# A minibinder against dihydrodipicolinate reductase

The binder covers a surface built largely of β-strands on dihydrodipicolinate reductase from Thalassobacter. It includes a hydrophobic face rich in aromatic side chains, a cluster of arginines and an exposed strand edge.

The target sequence, possibly a single domain of the enzyme: MELNENDHLILNADGSLSGEFGGAVTRGTWVVRDGFWCRELSAGPRGPSPEDCQLWAQEGSSINVTRDQGRGGSFVYEIS

The starting minibinder, 81 residues long: QLEFFFSSLKGEDSEDIMDFILGLGSLILQKLLKSGEEVKQIIFDFNTGTFDFVDEKASKDMEKFRKIFEKALKELKKKKQ

Modelled complex:
């Protein structure tokens, strides 16, 4: 699924999230718990997604994110 | 600058991109809330490649958001207990 220019994502202080991503409605919740950033989707580009608590770590300008409480797959993005 | 910040998002796994943006915004928002700021939500607009505050239009400066995010990560990361 490719990104659209009209796509947007909203994070609310009450722990809800919403938006449109890849043209699909996105909806869910987020929370920081036990040193993890966690989110659960009730709707998203690939349908509902169960809670995933992720380990977020910075190495220089790289952000390494590891799923499943730091035990799952990982991905890296630059923020410089 | 903003396009350069997110220029590597093309062709990536859409769930990874989504989670990165959601986490980035969430951590910025949480840090601001812990600092006593009066913010209710933060929005990422893919057209501009920027985060914005819905109720305040306080800042469009992605460098400011980056610094807030980095502070949030330091607090989240394995800090000594």
């Amino acid at each position: 699924m490719e990104l659209n220019e009209n796509d947007h994502l909203i994070l609310n202080a009450d722990g809800s999230l919403s938006g449109e991503f890849g043209g699909a409605v996105t909806r869910g919740t987020w929370v920081v718990r036990d040193g993890f950033w966690c989110r659960e989707l009730s709707a998203g580009p690939r349908g509902p997604s169960p809670e995933d608590c992720q380990l977020w770590a910075q190495e220089g300008s790289s952000i390494n994110v590891t799923r499943d409480q730091g035990r799952g797959g990982s991905f890296v993005y630059e923020i410089s | 600058q903003l396009e350069f910040f997110f220029s590597s998002l093309k062709g990536e796994d859409s769930e990874d991109i989504m989670d990165f943006i959601l986490g980035l915004g969430s951590l910025i928002l949480q840090k601001l809330l812990k600092s006593g700021e009066e913010v209710k939500q933060i929005i990422f607009d893919f057209n501009t490649g920027t985060f914005d505050f819905v109720d305040e239009k306080a800042s469009k400066d992605m460098e400011k958001f980056r610094k807030i995010f980095e502070k949030a990560l330091k607090e989240l990361k394995k800090k000594k207990q």

The binder's first helix lies across this face, setting Phe20 among target Trp56, Ile63, Phe75, Tyr77 and Ile79. Its acidic residues meet target Arg39, Arg46 and Arg67, its strand pairs with the target edge around Leu9 and Leu11, and its second helix passes over target Trp56.

All structures and outcomes here come from computation, and none reflects a measured affinity. Each design makes substitutions in the parent sequence, meaning the best binder so far.

## The interface rim and the arginine cluster

L9P, K40L and L76M together are expected to leave binding about the same. In the second helix, Met76 reaches beyond target Gly35 to Val32, Trp37 and Trp56. The substituted loop residues release target Tyr77 and Ala13, and the binder shifts, so gains and losses may cancel. The parent sequence stands.

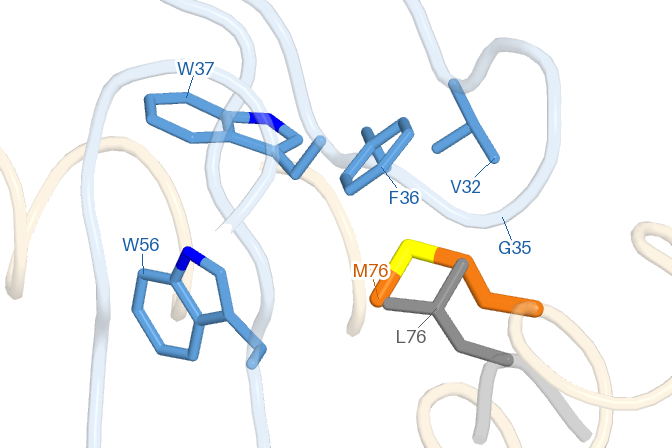
L76M near target Val32, Gly35, Trp37 and Trp56, with the old side chain gray, the new one orange and target residues blue. Here and below, any dashes link polar atoms that lie close in one sampled model; only those that persist from model to model count as bonds in the text.

A design with S14E, E15R and L76Y is expected to be a weaker binder. In the first helix, Glu14 gains a salt bridge to target Arg46, but Arg15 gives up the bridge to target Arg39 and brings like charge near Arg46. The binder moves, with Tyr76 now against target Leu3, making the cause hard to locate.

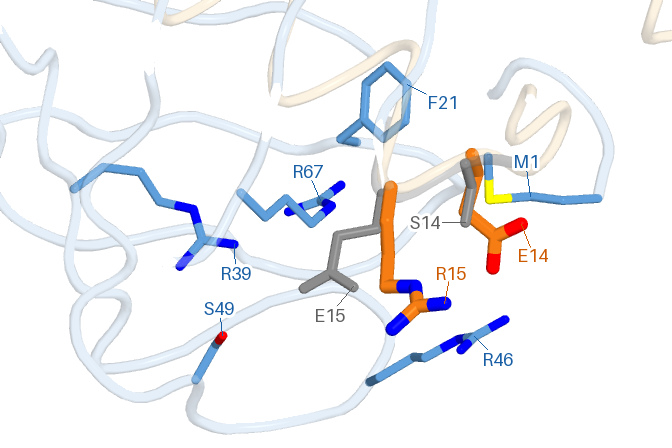
E15R and S14E beside target Met1, Arg39 and Arg46.

Combining S14K, M18R and E70Q is expected to hurt. Binder Met18 rests against target Phe21, Leu41 and Pro45, whereas arginine here puts positive charge beside target Arg39. Binder Asp13 and Glu15 lose their salt bridges, and Gln70 lacks the hydrogen bond to target Gln58. Repulsion at a largely nonpolar site is a plausible cause.

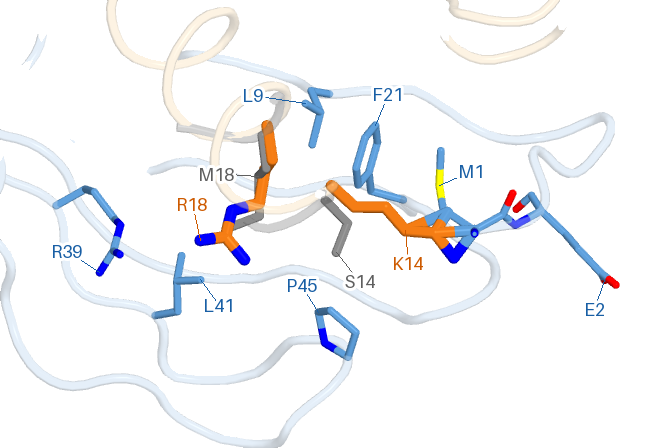
M18R and S14K with target Met1, Phe21, Arg39 and Leu41.

D13N, E15Q and L76N are expected to give a weaker binder. Neutral amides at binder positions 13 and 15 cannot maintain the salt bridges to target Arg46 and Arg39, while Asn76 leaves target Gly35. Since the amides resemble the acids in shape, lost charge may contribute.

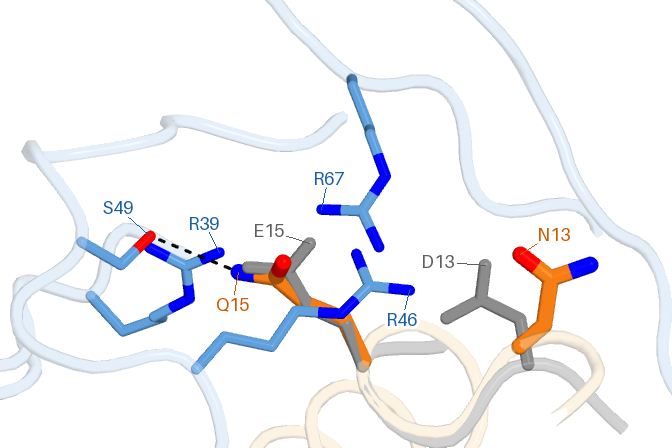
E15Q and D13N near target Arg39, Arg46 and Ser49.

## The aromatic face and its borders

With F4G, F20V and Q41N, the design is expected to be a much weaker binder. Val20 retains target Phe75 and Tyr77 but no longer reaches Trp56, Ile63 or Ile79, and the binder repositions. An underfilled pocket is a likely reason, although strand residue Asn41 also loses the hydrogen bond to target Asn12. Binder position 4 has no lasting contact either way.

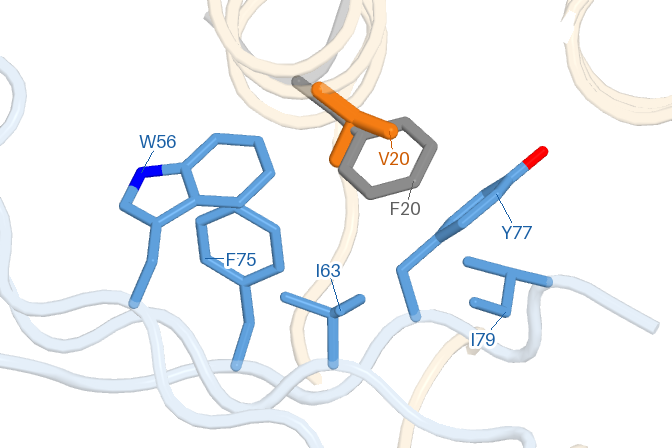
F20V among target Trp56, Ile63, Phe75, Tyr77 and Ile79.

E12Y, F44Y and L73A are expected to make little difference. Binder residue 44 bonds to target Leu9 through its backbone, which either ring allows. Ala73 gives up target Trp56 and Gln58, perhaps offset by loop residue Tyr12 settling against target Tyr77.

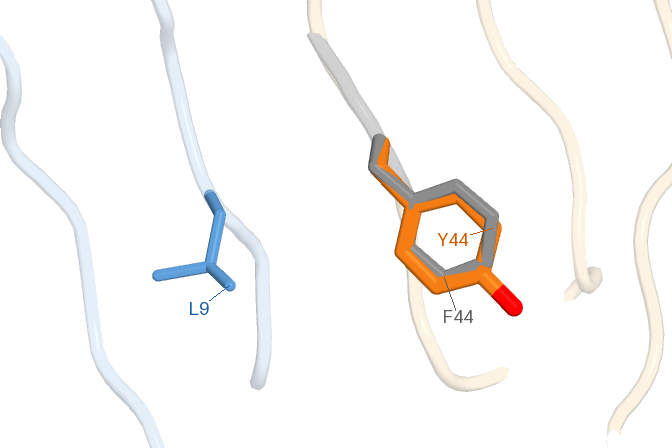
F44Y next to target Leu9.

The substitutions E15D, L24Q and L73V are expected to hurt. The shorter Asp15 pairs with target Arg46 instead of Arg39, and binder Asp13 loses its own bridge to Arg46, suggesting that reach matters alongside charge. Binder Gln24 meets target Trp56, while Val73 falls out of contact.

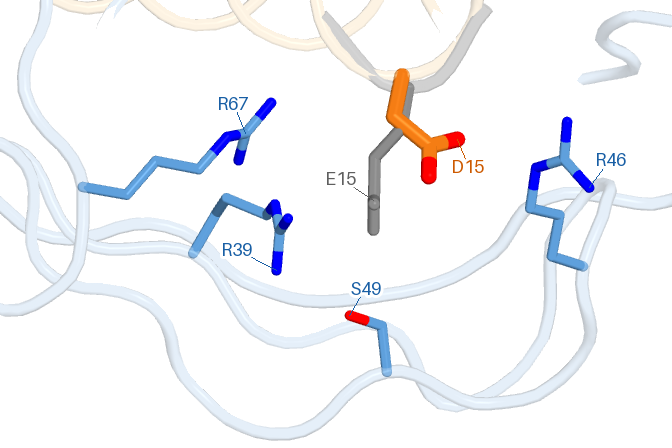
E15D with target Arg39, Arg46, Ser49 and Arg67.

Introducing L27Y, F46N and R66V is expected to yield a weaker binder. In the loop after the binder's strand, Phe46 contacts target Leu3, Asp7, His8, Leu9 and Phe21. Asn46 keeps Asp7 and bonds to the backbone of target Asn4, probably a poor exchange for hydrophobic burial. Binder Tyr27 also loses target Trp56, while position 66 has little contact to lose.

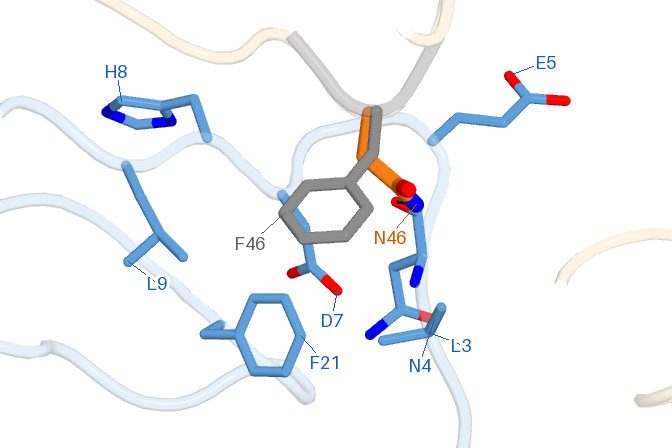
F46N near target Leu3, Asn4, Asp7, Leu9 and Phe21.

## The helices and the target's loops

K74E, L76M and K80R, all in the second helix, are expected to help, and this design becomes the parent sequence. Met76 extends from target Gly35 to Val32, Phe36 and Trp56. Unlike the lysine before it, Arg80 hydrogen-bonds to the backbone of target Gly35 and lies against Phe36 and Leu55. Binder Glu74 stays clear of the target. The longer reach at 76 and 80 may secure the helix end, though neither substitution is tested alone.

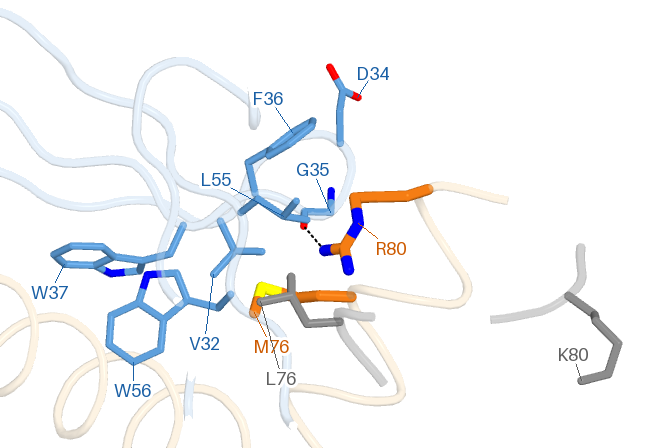
L76M and K80R beside target Val32, Gly35, Phe36, Leu55 and Trp56.

Adding S14P, L22M and I42V is expected to make a stronger binder, and all three enter the parent sequence. Pro14, at the start of the first helix where proline fits readily, adds contact with target Pro45. Flexible Met22 trades target Leu9 for Arg39 while keeping Leu11, Leu17 and Trp37. Strand residue Val42 preserves the contacts with target Leu11, and binder Lys79 gains target Asp34 and Gly35. The credit belongs to the set.

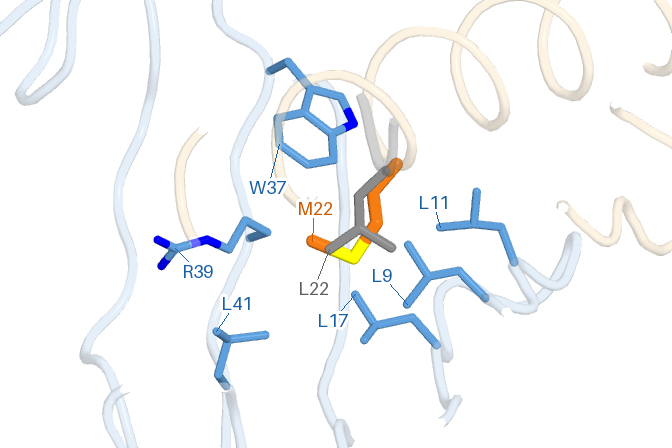
L22M among target Leu9, Leu11, Leu17, Trp37 and Arg39.

M22L, I43S and F46H are expected to hurt. Binder Leu22 resumes its earlier contacts, but the small Ser43 scarcely reaches target Ile10. His46 lies toward target Asn4 and Glu5, leaving His8, Leu9 and Phe21. A polar ring seems a poor replacement for phenylalanine here.

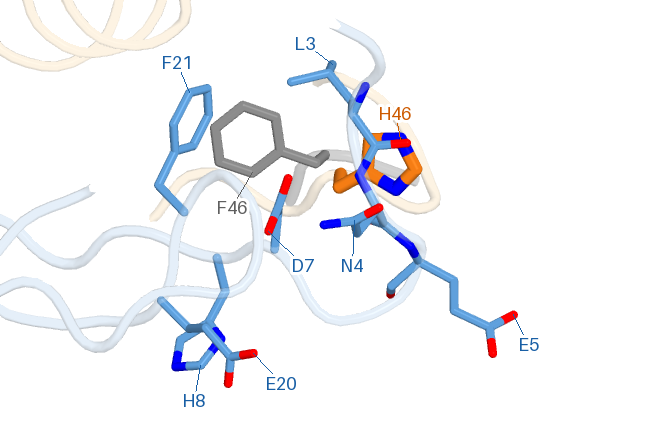
F46H with target Leu3, Asn4, Glu5, Asp7 and Phe21.

For I17V, G25A and E70S, expected binding is essentially unchanged. In the first helix, Val17 still touches target Phe21, and the added methyl of Ala25 meets target Leu11. Binder Ser70 maintains the hydrogen bond to target Gln58, so the smaller side chains at 17 and 70 appear adequate.

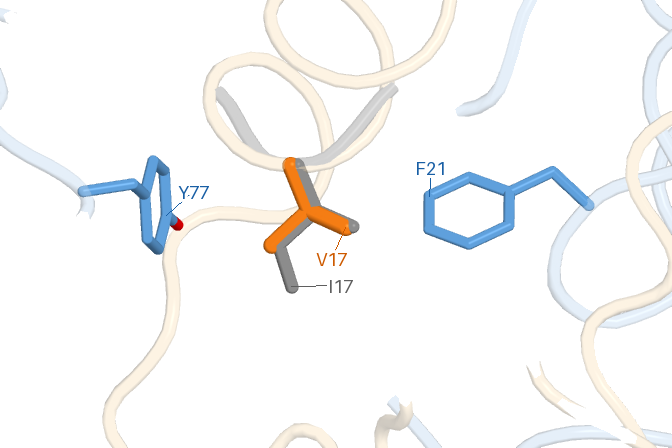
I17V near target Phe21 and Tyr77.

A design carrying E15R, I17E and F20Y is expected to bind about as well as the parent sequence. Tyr20 keeps a ring against target Trp56, Ile63 and Tyr77, and Glu17 trades target Phe21 for a backbone-mediated hydrogen bond with Tyr77. Arg15 loses its salt bridge and approaches target Arg39 and Arg67. The contacts do not explain why this is tolerated.

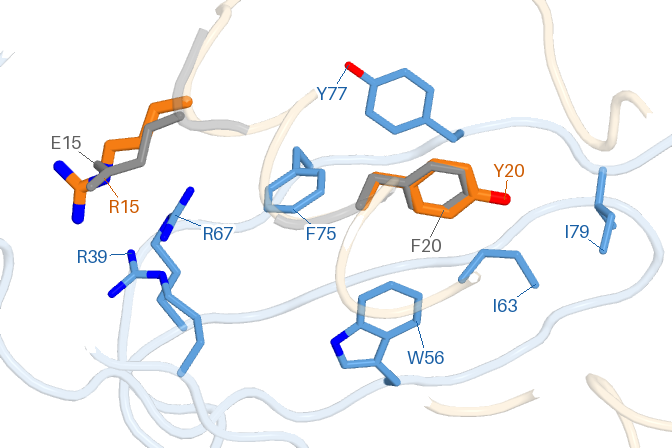
F20Y and E15R with target Arg39, Trp56, Ile63, Arg67 and Tyr77.

Together, E12Q, V42N and F69W are expected to hurt badly. The bulkier Trp69 in the second helix keeps target Ile63 and Ile79 but loses Trp56. Asn42 retains its backbone bond to target Leu11 without the side-chain packing, and Gln12 loses a hydrogen bond to target Tyr77. Either hydrophobic loss could matter.

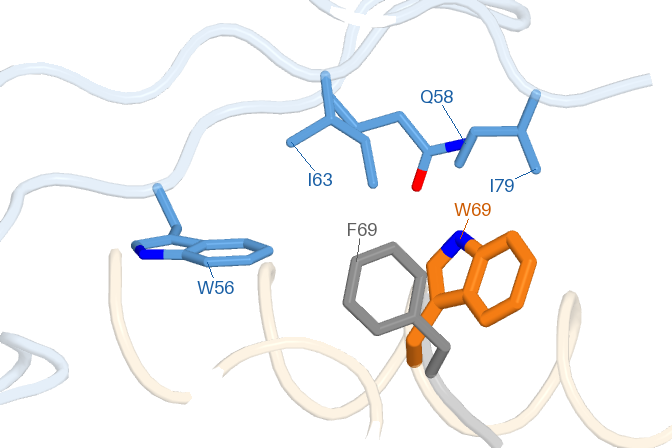
F69W beside target Trp56, Ile63 and Ile79.

Q1M, L24Y and L73I are expected to be roughly neutral. Binder Tyr24 reaches target Ile79, Ile73 holds target Trp56 but not Gln58, and the binder's first residue stays uninvolved. These positions seem accommodating.

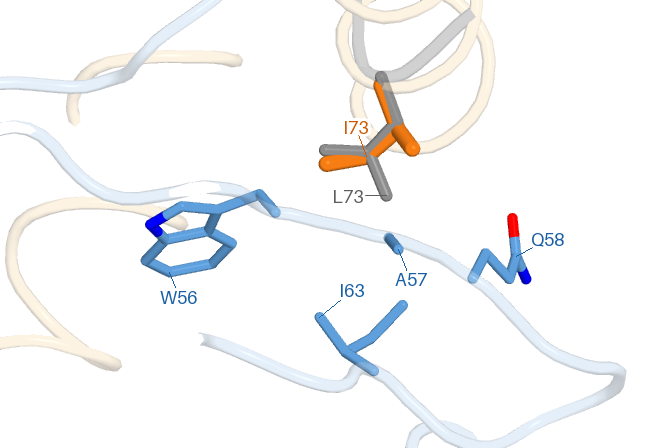
L73I near target Trp56 and Gln58.

The combination of L9M, S26V and F69M is expected to be a weaker binder. In the first helix, Val26 still touches target Leu11 and Trp30 but lacks the hydroxyl for a hydrogen bond to Trp37. Met69 keeps target Ile63 and loses Trp56 and Ile79. Both losses may count, whereas binder position 9 is already marginal.

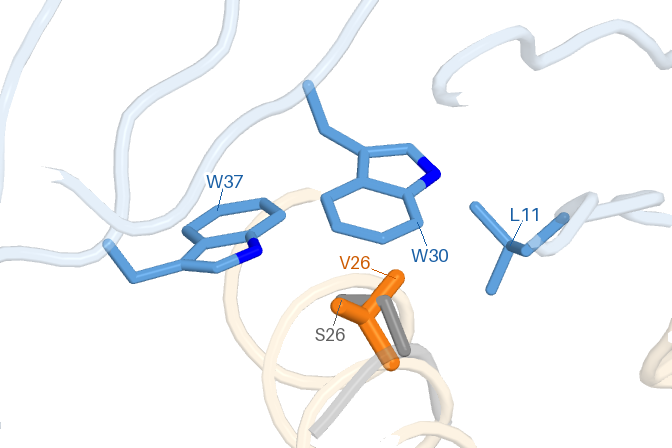
S26V with target Leu11, Trp30 and Trp37.

## The target's amino-terminal segment and strand edge

From L9F, P14S and L33R, no appreciable change in binding is expected. Ser14 gives up target Met1 and Pro45, Phe9 gains target Tyr77, and Arg33 touches target Ala13 as leucine does. Proline at binder position 14 thus appears dispensable in this setting.

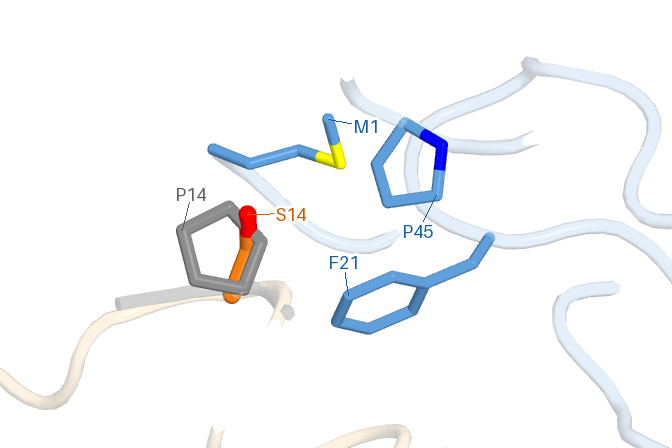
P14S near target Met1, Phe21 and Pro45.

L27F, Q41L and F46N are expected to produce a far weaker binder. Phe27 preserves contact with target Trp37 and Trp56, but Leu41 cannot make glutamine's hydrogen bond to target Asn12. Asn46 again abandons target Leu3, His8, Leu9 and Phe21. Loosening both ends of the binder's strand may explain the size of the drop.

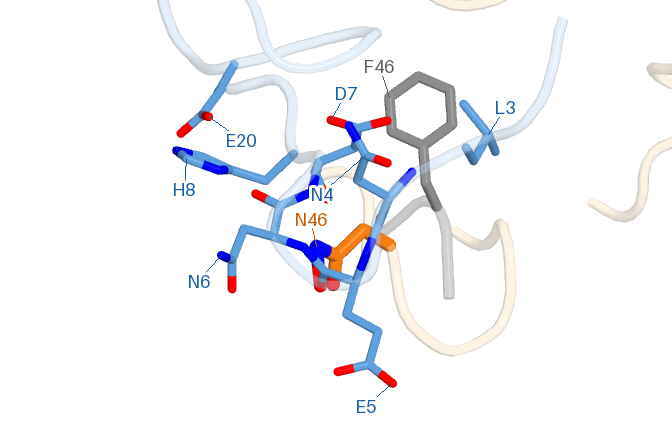
F46N beside target Leu3, Asn4, Asp7 and His8.

Making L2M, Q41E and F46I is expected to hurt. Ile46 is hydrophobic but reaches only target Leu3 and Asp7, suggesting that ring size and shape matter too. Glu41 loses target Ile10 and the hydrogen bond to Asn12, and binder Met2 leaves target Ile79.

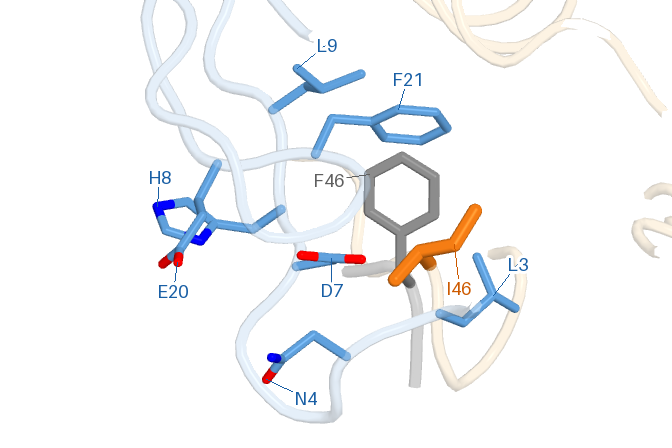
F46I with target Leu3, Asp7, His8, Leu9 and Phe21.

## The interface as a whole

The best design carries S14P, L22M, I42V, K74E, L76M and K80R. Its interface is confidently predicted, and it is expected to be a much stronger binder than the starting design.

Its sequence: QLEFFFSSLKGEDPEDIMDFIMGLGSLILQKLLKSGEEVKQVIFDFNTGTFDFVDEKASKDMEKFRKIFEKALEEMKKKRQ

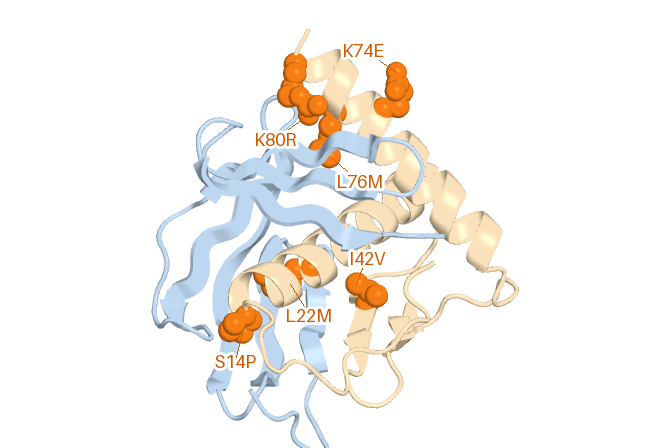
The final complex, with the target pale blue, the binder pale orange and side chains that differ from the start as orange spheres.

The predictions favor aromatic anchors at binder positions 20, 46 and 69, although grouped substitutions make each assignment an inference. Position 20 accepts phenylalanine or tyrosine against target Trp56, Ile63 and Tyr77, while valine accompanies a large decline. Phenylalanine is preferred over asparagine, histidine or isoleucine at 46, and over tryptophan or methionine at 69.

Along the binder's strand, they favor backbone pairing supported by nonpolar residues at 42 and 43, with Gln41 hydrogen-bonded to target Asn12. In the helices, they favor Ser26 bonded to target Trp37, hydrophobic side chains at 18 and 22, and Met76 with Arg80 around target Gly35. Binder positions 17 and 73 allow more variety.

Acidic residues at binder positions 13, 15, 16 and 19 complement the target's arginines, though 16 and 19 are never varied and one design tolerates Arg15. The predictions argue against neutralizing this acidic patch, placing positive charge at 18, or exchanging the hydrophobic anchors for small or polar side chains.